Biochemist: What stands out on this target is a phenylalanine close to the end of its chain, lying in a greasy patch with an acidic residue just beyond it. The target is the CENP-V/GFA domain-containing protein from Rhizobium, and the binder is a 64-residue minibinder made of three helices. Every structure here, and every verdict on binding, is computed; nothing has been measured.

Target sequence: MTEHQQLQGLRRLRGGCMCGAVTYTVADRFLYALNCHCSKCRRTTGAAFKPIAGVAVEDFEVTEGRESLFRHGDPDGIHDMHCRTCGSLVYSWIAEKGTVKVHVPMGTLIDPPSMKPSMHIFVGSKAPWYDILDDLPQFDGFPD

Starting binder sequence: GGHSSKDDDERYARYQELAAMPVEDMTKRQKLMFILYYMYFGDSPENNEAYRAKLEEILALLQK

The two are predicted to dock like this:
Amino acid sequence: MTEHQQLQGLRRLRGGCMCGAVTYTVADRFLYALNCHCSKCRRTTGAAFKPIAGVAVEDFEVTEGRESLFRHGDPDGIHDMHCRTCGSLVYSWIAEKGTVKVHVPMGTLIDPPSMKPSMHIFVGSKAPWYDILDDLPQFDGFPD
Amino acid sequence: GGHSSKDDDERYARYQELAAMPVEDMTKRQKLMFILYYMYFGDSPENNEAYRAKLEEILALLQK
């Protein structure tokens, strides 16, 4: 049993696209989880908000179907990776400000994560047909 | 949102203020703001684990 496995209670979660062509694993140690109501997140997902879990690049791995991914966005910056077969947004690559992180749309997780969203952001752009009914803190935009 | 370099300078200054604040002195909203700034800016340029360590401390307190 390695030190890595002992820190483990830390399991790896499976995820993937709707059709199963693309799969990934991710360590259950997310940096943050939140619900983003900005218009880009709504249009990219087709949903009222994007539930985002952020994770370090070394904790995320595409395990099958890399060739079935297509990229939307800046290959050297921020981009979204979709399954070309079913269209699912599988993950986003967030390279900006000299750092890189992966954003996992939480709806693509097959195994349940230990972390839940802790807040709503960009509620100033919330879909007018959706009402937030939980008691999580809300931010209209990015806070000052 | 605001994407001008002036907006980022003000946000980064606020991030540094939150980073310097002991966790026990932070309100819940300030803890959430630190998480959002960590998401946007990443870790400390001087010690690239210092803000991650604070993030983990904050996350442990917010999970129930």
């Amino acid at each position: 049993m390695t030190e890595h496995q002992q820190l483990q209670g830390l399991r790896r979660l499976r995820g993937g696209c709707m059709c199963g062509a693309v799969t990934y694993t991710v360590a259950d140690r997310f940096l943050y989880a939140l619900n983003c109501h900005c218009s880009k997140c709504r249009r990219t997902t087709g949903a009222a908000f994007k539930p985002i879990a952020g994770v370090a690049v070394e904790d995320f791995e595409v395990t099958e179907g890399r060739e079935s991914l297509f990229r939307h966005g800046d290959p050297d910056g921020i981009h979204d990776m979709h399954c070309r077969t079913c269209g699912s947004l599988v993950y986003s690559w967030i390279a900006e400000k000299g750092t890189v992180k992966v954003h996992v749309p939480m709806g693509t997780l097959i195994d349940p994560p230990s972390m839940k969203p802790s807040m709503h952001i960009f509620v100033g752009s919330k879909a007018p047909w959706y009402d937030i009914l939980d008691d999580l803190p809300q931010f209209d935009g990015f806070p000052d | 949102g605001g994407h001008s370099s002036k907006d980022d300078d003000e946000r980064y200054a606020r991030y540094q203020e939150l980073a310097a604040m002991p966790v026990e002195d932070m309100t819940k909203r300030q803890k959430l703001m630190f998480i959002l700034y960590y998401m946007y800016f990443g870790d400390s340029p001087e010690n690239n684990e210092a803000y991650r360590a604070k993030l983990e401390e904050i996350l442990a307190l917010l999970q129930k």

That phenylalanine is F142. What does the starting binder place around it?

Structural biologist: Helix 2 does most of the work in the model. The binder's L36 sits among the target's M119, I121, F139, F142 and P143, while its Y37 and Y40 also touch F142. From helix 1, the binder's R11 packs on F142 and forms a salt bridge with the target's D144. At the other end of the site, the binder's Y38, R52, L55 and L59 gather around the target's L31. This starting design is the first template.

Biochemist: Take I35 in helix 2, facing the target's strands. What does the I35L swap do?

Structural biologist: The mutant is less likely to bind, by the model. I35 packs on the target's Y32 and M119, but L35 keeps only M119. The binder's R14 also loses its hydrogen bond to the backbone of D144. Leucine and isoleucine match in size and greasiness, so the likely difference is side-chain shape. The template stays as it is.

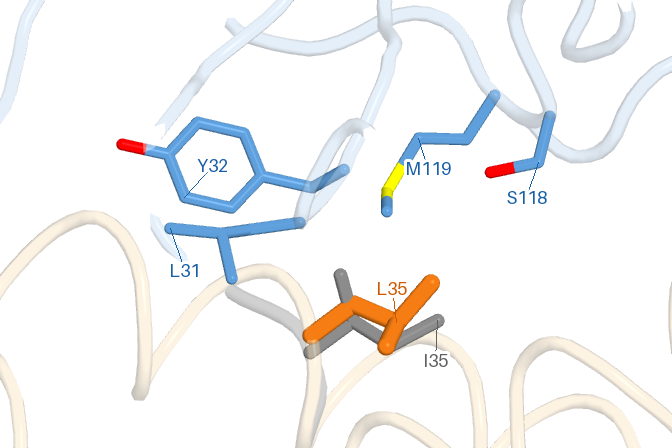
Close-up of I35L, with the old side chain gray, the new one orange, and the target's L31, Y32, S118 and M119 blue. In every panel, a dashed line is a polar contact in that particular model; the text counts only contacts that most of the models share.

Biochemist: M39 is further along the same helix. What about M39W?

Structural biologist: This one is a poorer predicted binder. M39 packs on the target's Y32, L34 and H103, and its backbone hydrogen-bonds to K101. W39 keeps that backbone bond and reaches I121 and F122, but gives up H103. Elsewhere, R11 loses its salt bridge with D144, L36 loses M119 and Y40 loses K97. Tryptophan is much bulkier, so it may be crowding its neighbors out of place. The template is unchanged.

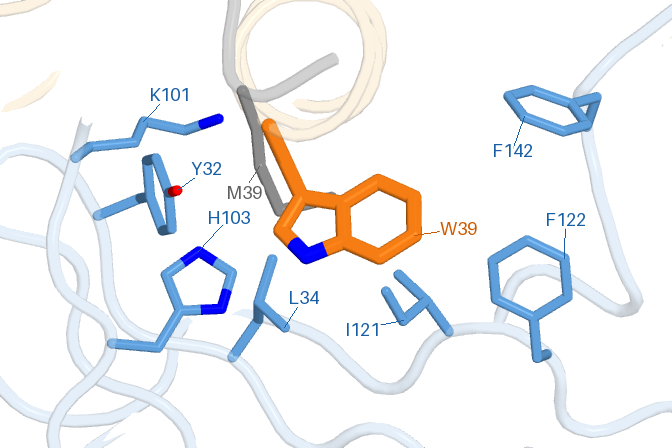
Close-up of M39W with the target's Y32, L34, K101, H103, I121, F122 and F142.

Biochemist: Back to helix 1 and the arginine beside F142. What happens with R11I?

Structural biologist: Predicted affinity decreases. I11 still packs on F142, but an uncharged side chain can't make the salt bridge with D144, which probably accounts for part of the drop. D8 also loses its salt bridge with the target's K97, R14 its bond to the D144 backbone, and M33 its contact with F139. The swap is not carried forward.

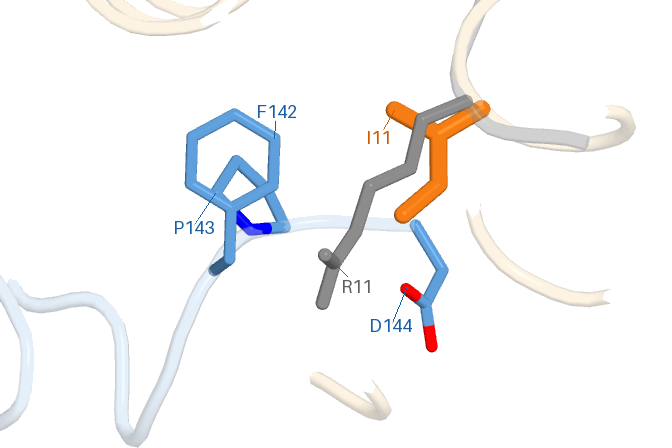
Close-up of R11I with the target's F142, P143 and D144.

Biochemist: And at the same position, R11E?

Structural biologist: That swap is predicted to be damaging too. E11 keeps the packing on F142, but it puts a negative charge near the negative D144, where R11 has a salt bridge; repulsion is a reasonable inference. There are gains: the binder's R29 hydrogen-bonds to the backbone of Q138, Y38 reaches K101 and M39 reaches I121. Against them, D8 loses K97, L36 loses M119, and Y37 loses its bond to the P143 backbone. R11 stays in the template.

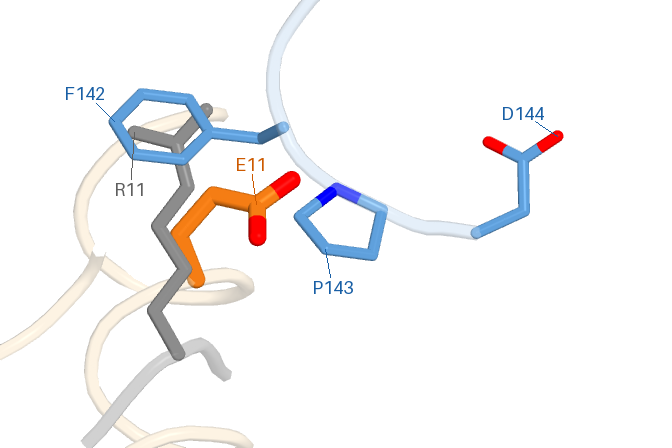
Close-up of R11E with the target's F142, P143 and D144.

Biochemist: Next door is E10, which has no steady contact with the target. What does E10R do?

Structural biologist: It is predicted to bind more tightly, a plain improvement. R10 forms a salt bridge with D144, so a positive charge now sits where a negative one was, which likely suits this acidic spot. Y40 also picks up E96, while R14 no longer packs on D144. E10R joins the template, and later swaps are built on it.

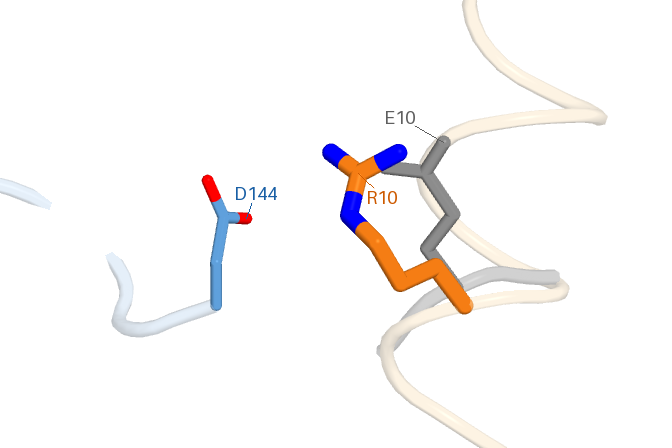
Close-up of E10R with the target's D144.

Biochemist: Now the leucine at the center of the greasy patch. How does L36K fare?

Structural biologist: Far worse: the mutant is much less likely to bind, by the model. L36 touches M119, I121, F139, F142 and P143; K36 touches only D144. A charged side chain is probably a poor match for that hydrophobic pocket. The binder also settles in a different pose, so the loss can't be read from this one residue's contacts alone. The template keeps L36 and R10.

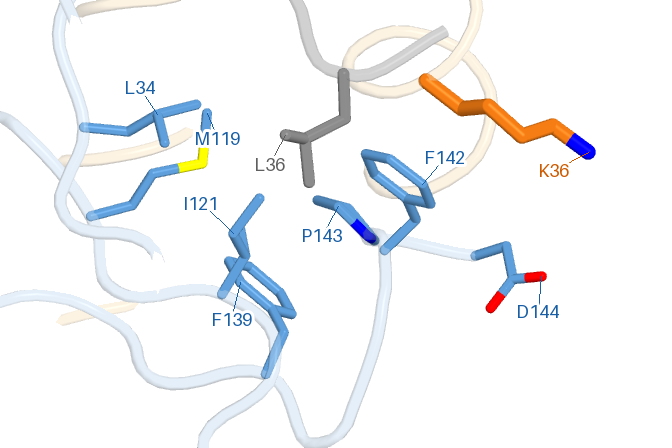
Close-up of L36K with the target's L34, M119, I121, F139, F142, P143 and D144.

Biochemist: Y38 lies on helix 2 near the target's L31. What about Y38N?

Structural biologist: The mutant is predicted to bind more weakly. Y38 packs on L31, whereas N38 makes only a faint contact with K101. The neighboring M39 loses L34, H103 and its backbone hydrogen bond to K101. Asparagine is smaller and lacks the aromatic ring, so it probably covers L31 too poorly. Y38 remains.

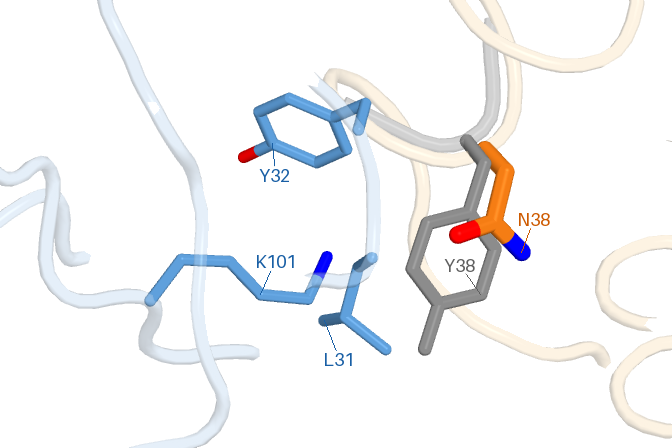
Close-up of Y38N with the target's L31, Y32 and K101.

Biochemist: L31 also meets helix 3, through L59. What does L59N do there?

Structural biologist: Predicted affinity increases, and by a large margin. L59 packs on L31 and M115. N59 still packs on M115, but its side chain now hydrogen-bonds to the backbone of L31. Y38 gains Y32 as well. The likely reason is that a polar side chain can satisfy the backbone there, which leucine cannot. L59N is carried forward, so the template now holds R10 and N59.

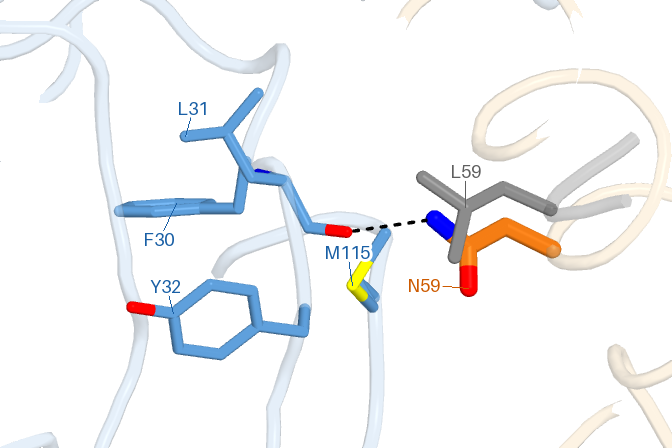
Close-up of L59N with the target's F30, L31, Y32 and M115.

Biochemist: Near the binder's start, H3 has no steady target contact. Does H3F matter?

Structural biologist: It is predicted to be tolerated, with binding about the same. F3 packs on F142, a new aromatic contact, yet the prediction doesn't move. The contacts don't explain why the extra packing brings no benefit. H3 stays.

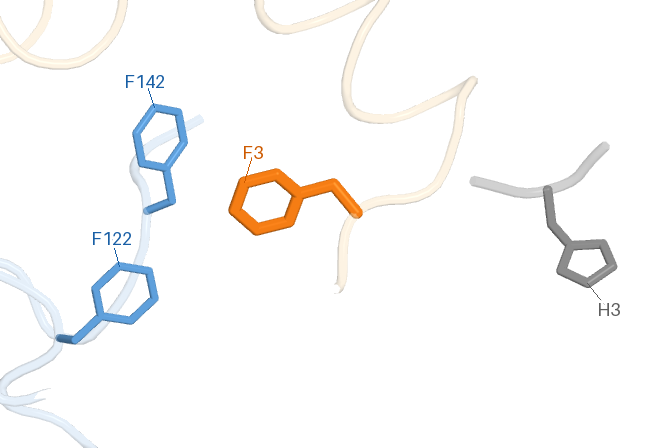
Close-up of H3F, with the old binder laid onto the new pose and the target's F122 and F142 shown.

Biochemist: On helix 2, the binder's own R29 lies by the target's F139. What about R29K?

Structural biologist: The model sees no real difference. Arginine and lysine both pack on F139, and both are positively charged, so the swap probably preserves most of what this position offers. The template is unchanged.

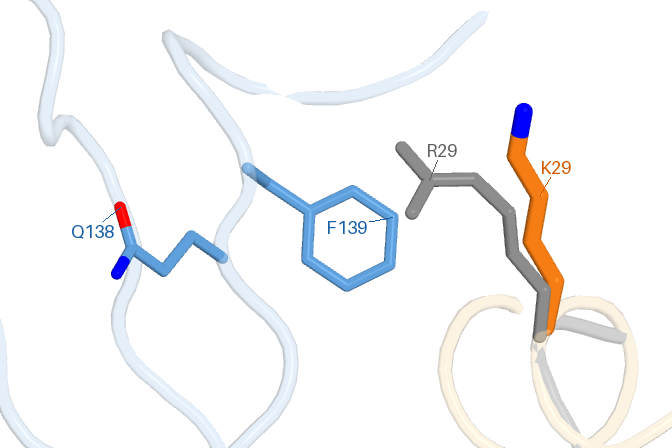
Close-up of R29K with the target's Q138 and F139.

Biochemist: Y40 touches the target's E96, K97 and F142. How does Y40L do?

Structural biologist: Binding is predicted to hold steady. L40 loses E96 but keeps K97 and F142, and the binder's F41 now packs on K97. Leucine is still hydrophobic, which may be enough here. Y40 stays in the template.

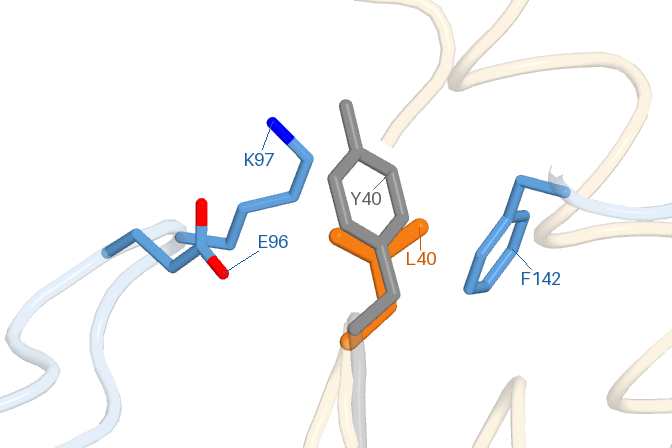
Close-up of Y40L with the target's E96, K97 and F142.

Biochemist: In helix 3, R52 sits between charged residues and L31. What does R52Y change?

Structural biologist: Little, by the model; the mutant ranks level with the template. In the current template, R52 packs on L31 and forms a salt bridge with D59, but it also lies close to the target's R29, a like charge. Y52 keeps L31 and gives up both charge effects, which may roughly cancel. L32 gains S118, while Y38 loses Y32. The swap is not adopted.

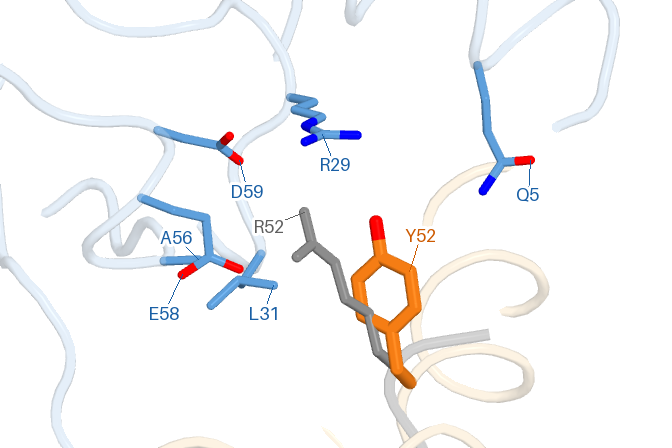
Close-up of R52Y with the target's Q5, R29, L31, A56, E58 and D59.

Biochemist: L32 is on helix 2, against F139. What about L32W?

Structural biologist: It is a poorer predicted binder. W32 touches the same M119, P137 and F139 as L32, so the cost shows up elsewhere: K28 loses P137, and M33 loses both F139 and P143. The larger side chain may be pushing those neighbors away. L32 stays.

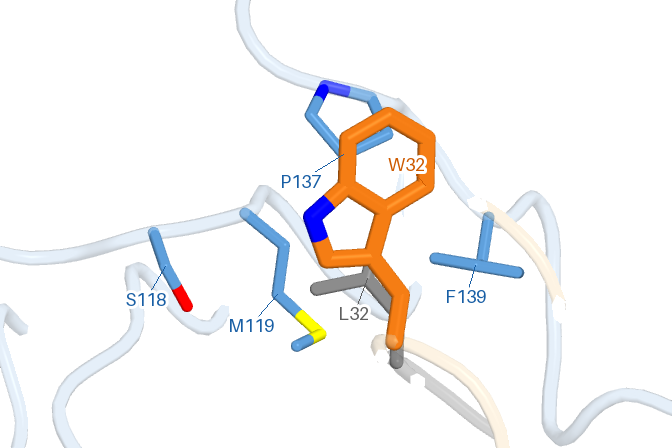
Close-up of L32W with the target's S118, M119, P137 and F139.

Biochemist: Return to M39, this time with a smaller side chain. Does M39V help?

Structural biologist: No, the mutant is less likely to bind, by the model. V39 keeps Y32 and the backbone hydrogen bond to K101 but loses L34 and H103, probably because it is too short to reach them. L36 loses F142 and Y40 loses E96. F41 gains K97 and R52 gains a salt bridge with E58, without making up the difference. M39 is retained.

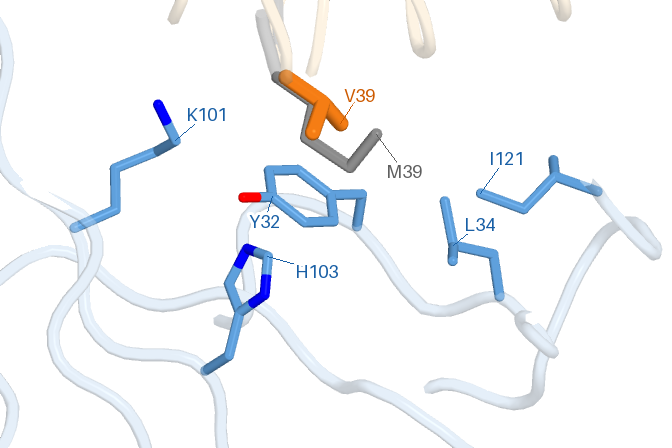
Close-up of M39V with the target's Y32, L34, K101, H103 and I121.

Biochemist: And the binder's R29 again, now without its charge. What does R29Q do?

Structural biologist: This swap is also predicted to be tolerated. Q29 has only a slight contact with F139, and M33 loses F139 too, yet predicted binding stays about the same. Since neither K29 nor Q29 shifts it, this position seems to contribute little. The template keeps R29.

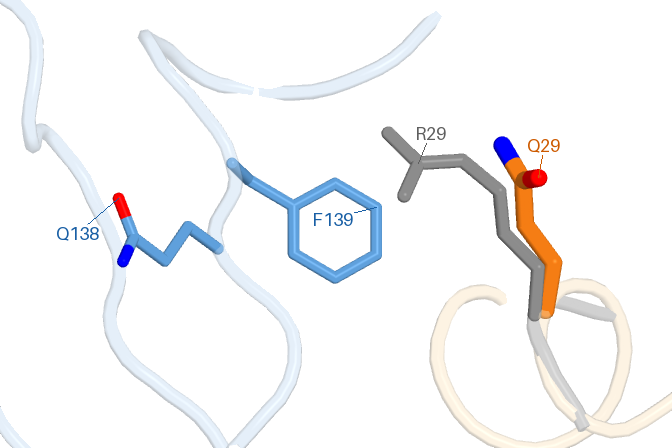
Close-up of R29Q with the target's Q138 and F139.

Biochemist: A60 follows N59 in helix 3 and has no steady target contact. What of A60M?

Structural biologist: Predicted affinity is essentially unchanged. M60 makes no steady contact either, which fits a neutral result, although Y38 loses Y32. A60 stays.

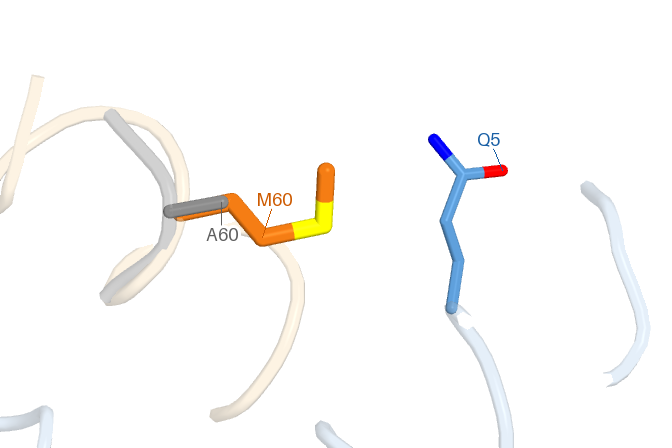
Close-up of A60M with the target's Q5.

Biochemist: L55 packs on L31 from helix 3. What about L55I?

Structural biologist: The two are predicted to bind about equally well. I55 still packs on L31, and the side chains are alike in size and greasiness. R52 gains a salt bridge with E58, with no visible benefit. L55 stays.

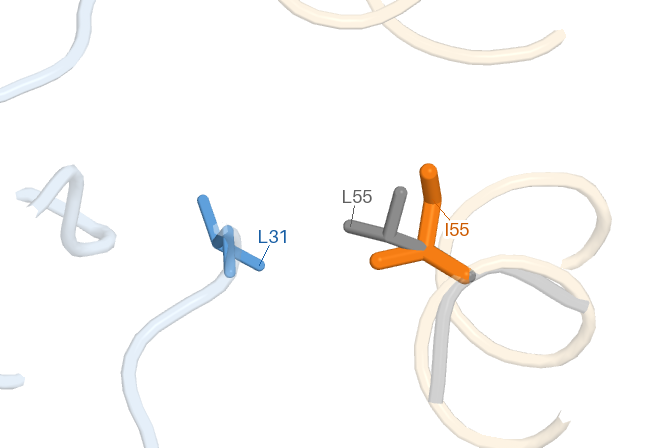
Close-up of L55I with the target's L31.

Biochemist: Which design stands at the end?

Structural biologist: The starting binder with E10R and L59N, predicted to bind far more tightly than the start.

Final binder sequence: GGHSSKDDDRRYARYQELAAMPVEDMTKRQKLMFILYYMYFGDSPENNEAYRAKLEEINALLQK

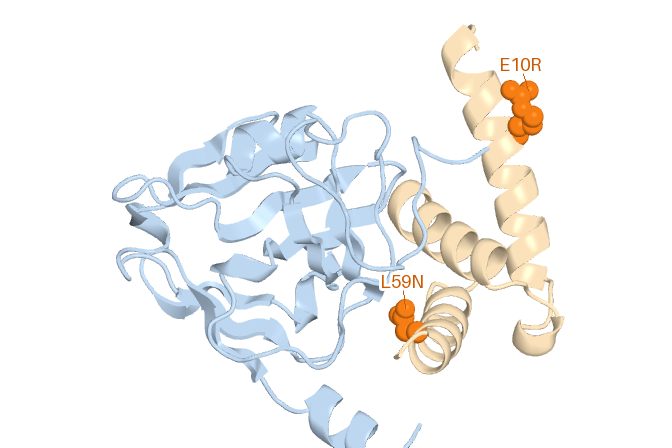
The whole final complex, with the target pale blue, the binder pale orange, and the side chains that differ from the start shown as orange spheres.

Biochemist: So what does this target want from a binder?

Structural biologist: The predictions favor a hydrophobic core on helix 2. L36 belongs among M119, I121, F139, F142 and P143, and a charge there is best avoided. L32 should stay medium-sized, since tryptophan appears to disturb its neighbors. I35 is favored over leucine, and M39 over both bulkier tryptophan and shorter valine.

Biochemist: And around the edges?

Structural biologist: Near D144, the predictions favor positive charge: R11 over isoleucine or glutamate, and R10 over glutamate. By L31, they favor an aromatic Y38 over asparagine, and a polar N59 that can bond to the backbone over leucine. Binder positions 3, 29, 40, 52, 55 and 60 look more forgiving, but only for the swaps tried. Several mutants also shift contacts far from the swap, so the reasons remain inferences, and whether any of these designs really binds is unknown.